The target is the eukaryotic ribosomal protein L35Ae: MATDRLYSKGRVLGYERAMRNQNPNTSLIQVEGVQTTKDAQFYLGKRIAYVYRAKREVNGSKIRVIWGRIARTHGTNGVVKARFRNNLPPKSFGASVRIVSSQGT

The starting binder is a nanobody, numbered sequentially along its chain: QVQLQESGGGLVQAGGSLRLSCAASGSNVGLYSAGWYRQAPGKQREFVAISYLKYTNYAGSVKGRFTISRDNAKNTVYLQMNSLEPEDTAVYYCNVLPRGNLYWGQGTQVTVSA

Predicted complex (target, then binder):
Amino acid sequence: MATDRLYSKGRVLGYERAMRNQNPNTSLIQVEGVQTTKDAQFYLGKRIAYVYRAKREVNGSKIRVIWGRIARTHGTNGVVKARFRNNLPPKSFGASVRIVSSQGT
Amino acid sequence: QVQLQESGGGLVQAGGSLRLSCAASGSNVGLYSAGWYRQAPGKQREFVAISYLKYTNYAGSVKGRFTISRDNAKNTVYLQMNSLEPEDTAVYYCNVLPRGNLYWGQGTQVTVSA
């Protein structure tokens, strides 16, 4: 009865920084429990989900998901860059995200 | 390499205020994302506040009572904590993201007595 899907948690740190501009297509994520780039490399290519509750129902649910993928490691302390299908809203800064460890959709 | 020094913690009565500081020092210090987190005994570390460029966000439990700010010239991040409650008792950690590297402070204890 093990789950068909395993996940880890991450936390949104903000958008990728450009010179004087931010890049909202790419968010910086601190992977929970990961403190080194070596350990962060395990997560490359993994799917990542920002799950939130909206005010309105769509198809009977107020739960929304913005999917993305971890594109690469960033820096030396377990931060990764993730590209999301839709830009994360600024209200997501500081929020948890779910990183899928096994194959699934 | 960046070093963080938190200060301003201590014992305070419920309803009181404290201001936490987190000074970043070292080479290549440039802050655009900084945050405060807290961990009470036996609990997981929880988000408190984040400052990312011109955006700020707060945990629901502290919104309206806590204010994050920063002084980029001094490379310092602040957390003004007002209307403190016993449930705010925890070790408070700052983090910063200079040049894409995440650094954590060692933490400062905040204890709110009834």

All structures and binding outcomes here are computer predictions, not laboratory measurements.

## Step 1

Q: Binder Y52 and N57, in CDR2, hydrogen-bond to the backbone of target Y15 and P90 respectively. What does Y52→F + N57→I do?

A: It ranks far below the start, with no reliable binding pose. Neither new side chain can hydrogen-bond, a plausible cause, but their effects cannot be separated.

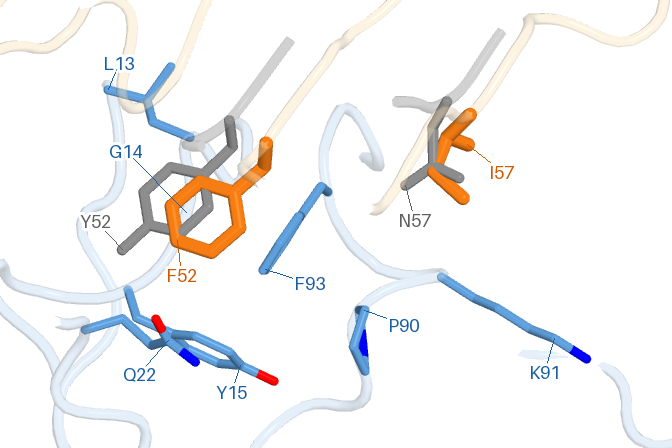
Y52→F + N57→I near target Y15, P90 and F93, with old side chains gray, new ones orange and target residues blue. Each close-up shows one of several predicted models, with close polar atoms joined by dashes; the description keeps to bonds found in a majority of the models.

## Step 2

Q: Binder Y52 also lies against target G14, Y15 and F93. How does Y52→L + N57→W fare?

A: It underperforms badly in silico, again without a credible pose. Hydrophobic bulk apparently cannot replace this polar pair.

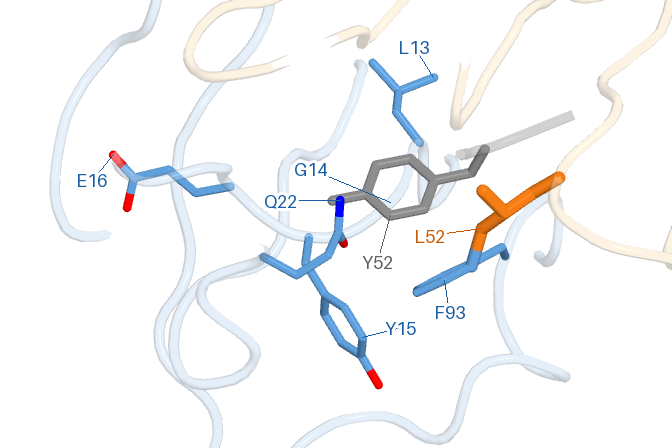
Y52→L near target G14, Y15 and F93.

## Step 3

Q: What about Y52→Q alone, at that same contact with target G14, Y15 and F93?

A: It ranks higher and becomes the running best. Glutamine keeps the Y15 backbone bond and adds one to target Q22, while binder Y32 gains bonds to the target's Y15 and E16 backbone. A slimmer polar side chain probably fits this spot better.

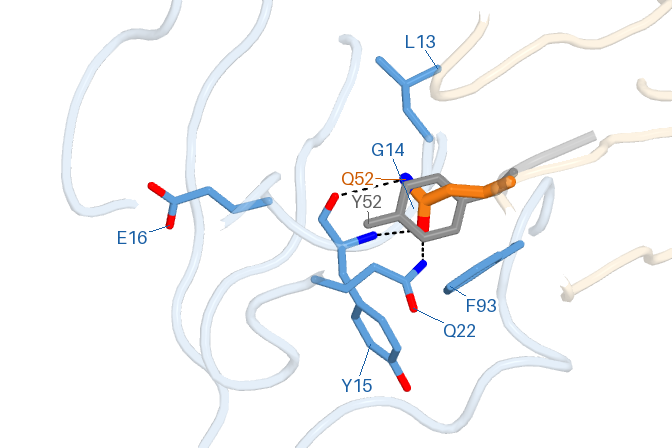
Y52→Q near target G14, Y15, Q22 and F93.

## Step 4

Q: Binder L97, in CDR3, rests against target L28. What follows from L97→G?

A: The predicted effect is strongly negative. Glycine makes no lasting target contact, so it likely leaves a hydrophobic gap and may loosen the loop.

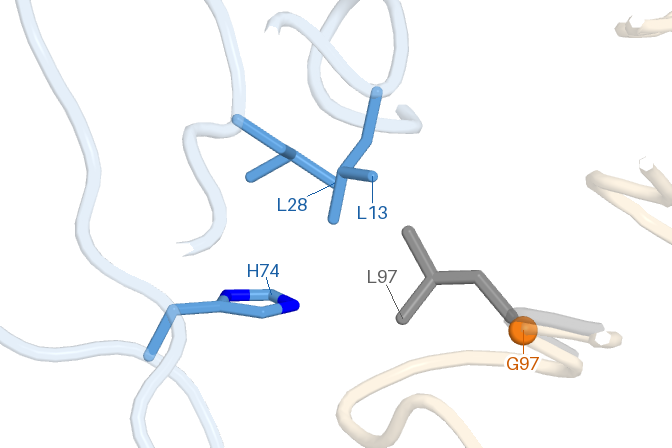
L97→G near target L13 and L28.

## Step 5

Q: In CDR2, binder Y55 touches target Q22, P90 and F93, and N57 now bonds to the target backbone at K91 and F93. Where does Y55→F + N57→S rank?

A: Lower than the running best. Phenylalanine keeps the ring's contacts, while serine holds F93 but loses K91. The shorter reach at 57 is the suspect, though this pair cannot prove it.

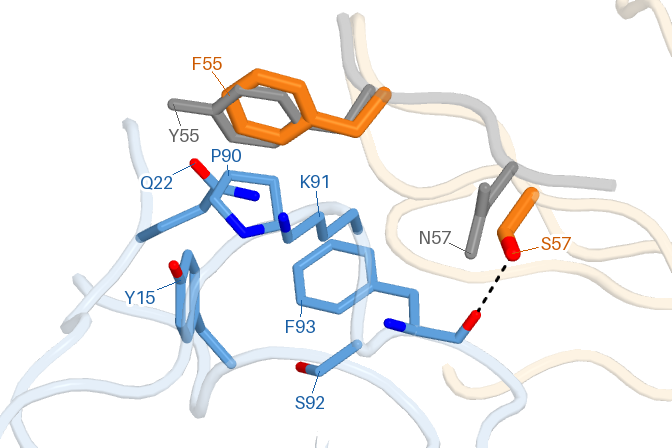
Y55→F + N57→S near target P90, K91 and F93.

## Step 6

Q: Binder I50, in CDR2, nestles against target L13 and F93. What happens with I50→P?

A: It scores far below the running best, and no dependable pose emerges. Proline probably distorts the binder's backbone as well as shrinking a hydrophobic contact.

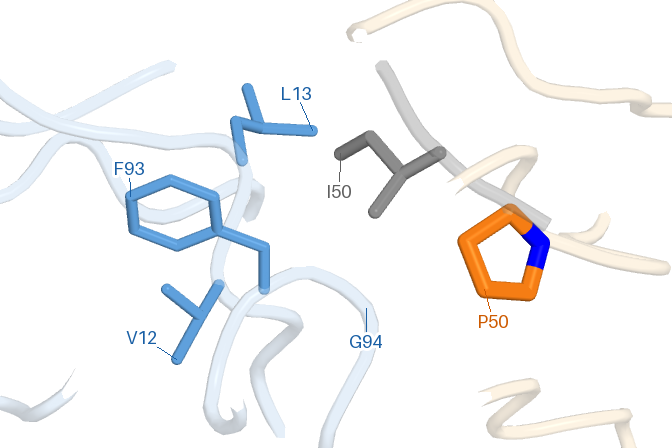
I50→P near target L13 and F93.

## Step 7

Q: Binder Y32, in CDR1, bonds to the target backbone from Y15 to R17 and touches Q22. How does Y32→P compare?

A: It ranks lower. Proline only leans on R17, and binder Y55, N57 and P98 each lose a contact. A rigid residue offering no polar partner seems ill-suited to this charged loop.

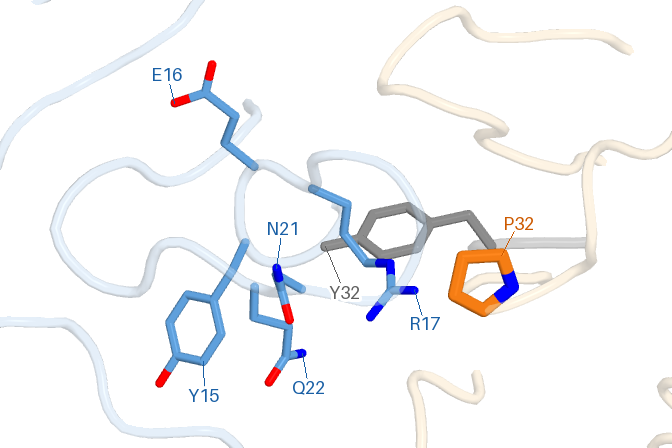
Y32→P near target Y15, E16, R17 and Q22.

## Step 8

Q: Binder Q52 bonds to target Y15 and Q22. L102, in CDR3, contacts target L13, Q30 and V79, and its backbone bonds to N77. What does Q52→H + L102→Q bring?

A: A strongly negative predicted effect, with no trustworthy pose. Histidine may miss glutamine's bonds, or a polar residue at 102 may suit its greasy neighbours poorly.

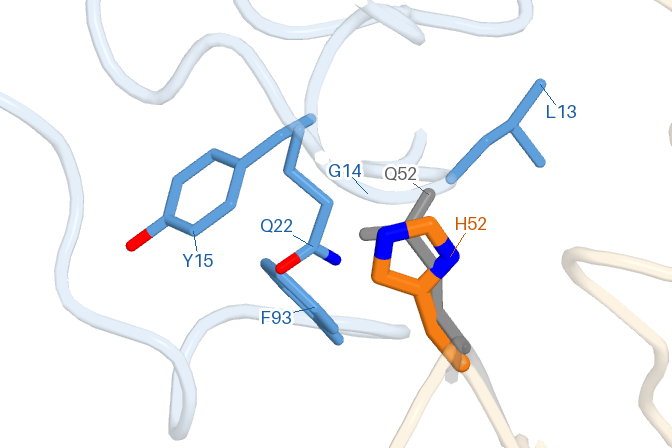
Q52→H, with the variant laid onto the earlier design's pose, near target Y15, Q22 and F93.

## Step 9

Q: Binder S33, in CDR1, hydrogen-bonds to the backbone of target L13. What comes of S33→Q?

A: It underperforms in silico. The L13 bond survives, but binder Y32 and P98 lose bonds to the target's Y15–R17 stretch. The longer side chain may nudge its neighbours out of place.

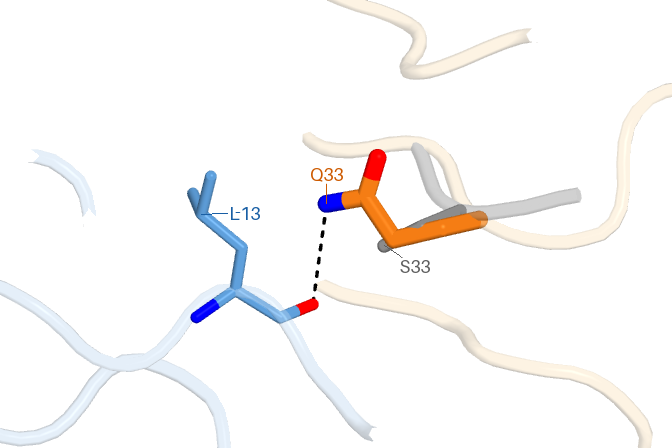
S33→Q beside target L13.

## Step 10

Q: Binder L31, in CDR1, has no regular target contact, while N101, in CDR3, bonds to target T76 and touches N77. How does L31→Y + N101→D rank?

A: Higher, and both substitutions enter the running best. Y31 merely grazes target R17, whereas D101 touches G75 and bonds to the backbone and side chains of T76 and N77. Binder Y32 loses its Y15 and E16 bonds. Aspartate looks the likelier contributor, but this step does not isolate it.

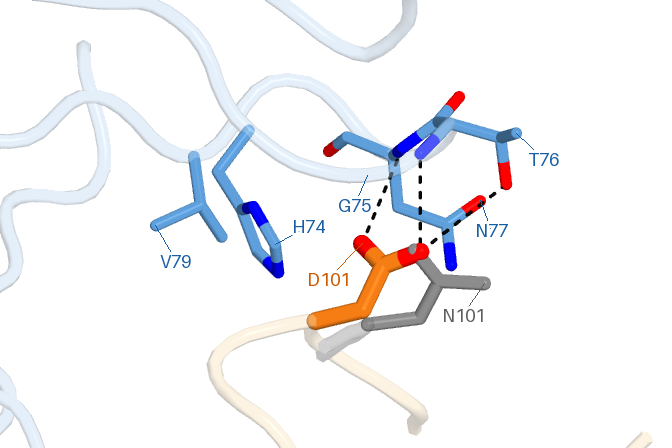
N101→D near target G75, T76 and N77.

## Step 11

Q: Binder Y32 now just lies against target R17. What is the effect of Y32→D?

A: The predicted effect is positive, giving a new running best. D32 forms a salt bridge with R17. Pairing the charges apparently outweighs losing the ring and one bond from binder D101 to target N77.

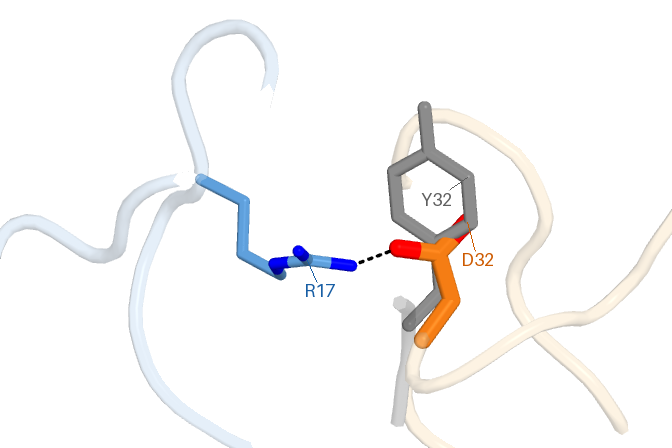
Y32→D beside target R17.

## Step 12

Q: Binder D101 contacts target G75 and bonds to T76 and N77. How does D101→R fare?

A: It scores below the running best. Arginine loses those bonds and only brushes target H74. A long, positive hydrogen-bond donor is probably mismatched to a loop that seems to want an acceptor.

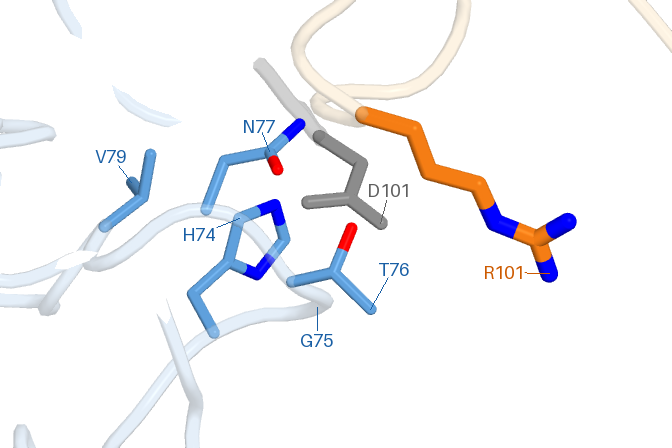
D101→R near target H74, G75, T76 and N77.

## Step 13

Q: And D101→N, restoring the original residue at the target's G75–N77 loop?

A: This ranks lower. Asparagine makes only faint contact with target H74 and G75. Since the two side chains are similar in size, the charged carboxylate appears to matter, supporting aspartate's role in step 10.

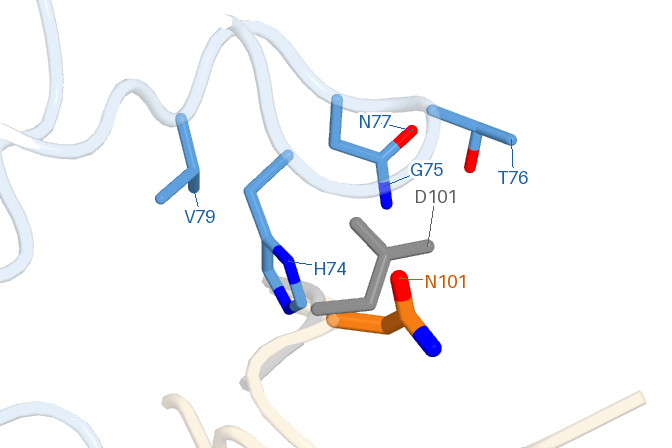
D101→N near target H74, G75, T76 and N77.

## Step 14

Q: Binder Y103, in CDR3, only skims target N77. What does Y103→H do?

A: It underperforms in silico. Histidine's contact is equally light, so direct contacts do not explain the drop. Binder D101 loses its bond to the target's N77 backbone, hinting that tyrosine helps position CDR3.

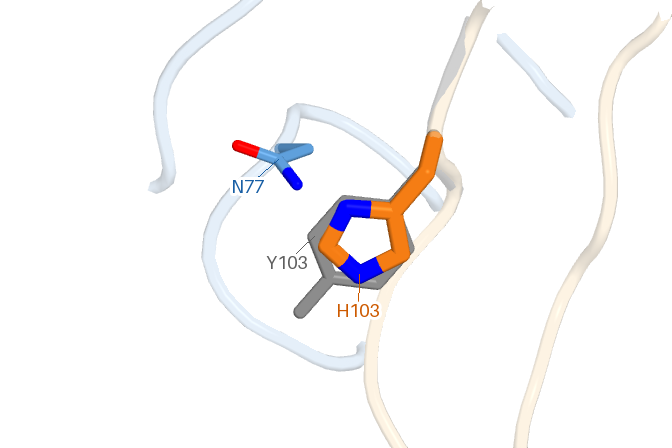
Y103→H beside target N77.

## Step 15

Q: Binder Y55 sits against target P90 and F93. What about Y55→F by itself?

A: It ranks about level, so the running best keeps tyrosine. Both contacts persist, suggesting the hydroxyl is dispensable. That points to N57→S as the cost in step 5, although the surrounding design has since changed.

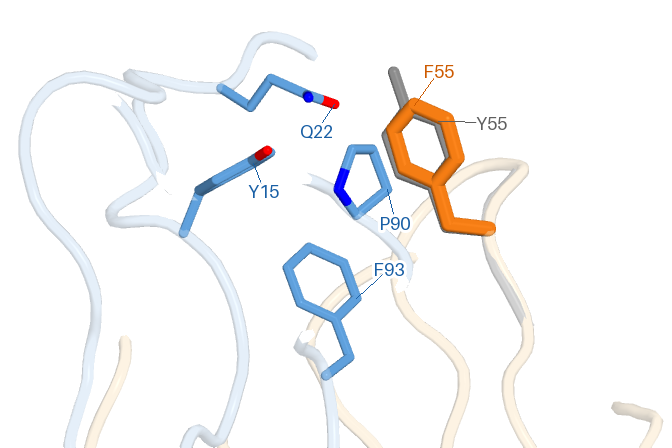
Y55→F near target P90 and F93.

## Step 16

Q: Binder Q52 touches target G14 and F93 and bonds to the Y15 backbone. Where does Q52→F land?

A: Far below the running best. The pose shifts: phenylalanine meets target Y15, P90 and F93 without the backbone bond, and binder D32 loses its salt bridge to R17. Tyrosine was tolerated here, so the missing polar group is a likelier cause than ring size.

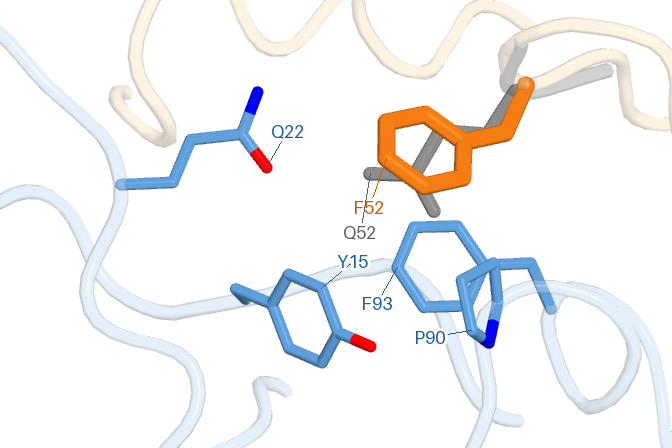
Q52→F, with the old binder laid onto the new pose, near target Y15, P90 and F93.

## What this target wants

The overall best comes from step 11 and carries L31→Y + Y32→D + Y52→Q + N101→D. It ranks far above the start, with a confidently predicted interface.

Its sequence is: QVQLQESGGGLVQAGGSLRLSCAASGSNVGYDSAGWYRQAPGKQREFVAISQLKYTNYAGSVKGRFTISRDNAKNTVYLQMNSLEPEDTAVYYCNVLPRGDLYWGQGTQVTVSA

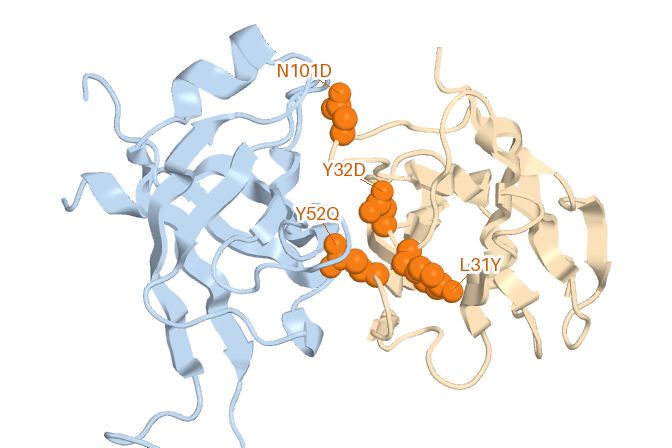
The final complex, with the target pale blue, the binder pale orange and side chains that differ from the start as orange spheres.

The predictions favor polar anchors on the target's loops: aspartate at binder 32 for target R17, glutamine at 52 for the Y15 backbone, and aspartate at 101 for T76 and N77. Asparagine at 57 appears to suit the target backbone around P90–F93, and a small serine at 33 that of L13.

They also favor keeping hydrophobic side chains at binder 50 and 97, against target L13 and nearby residues, and an aromatic ring at 55, against P90 and F93. Tyrosine is preferred to histidine at 103. Framework Y37 and F47 contact target R11 and G94 but go untested, and Y31 and L102 are never tested alone.

The predictions argue against proline at binder 32 or 50, glycine at 97, glutamine at 33, a side chain that cannot hydrogen-bond at 52, and giving up the negative charge at 101.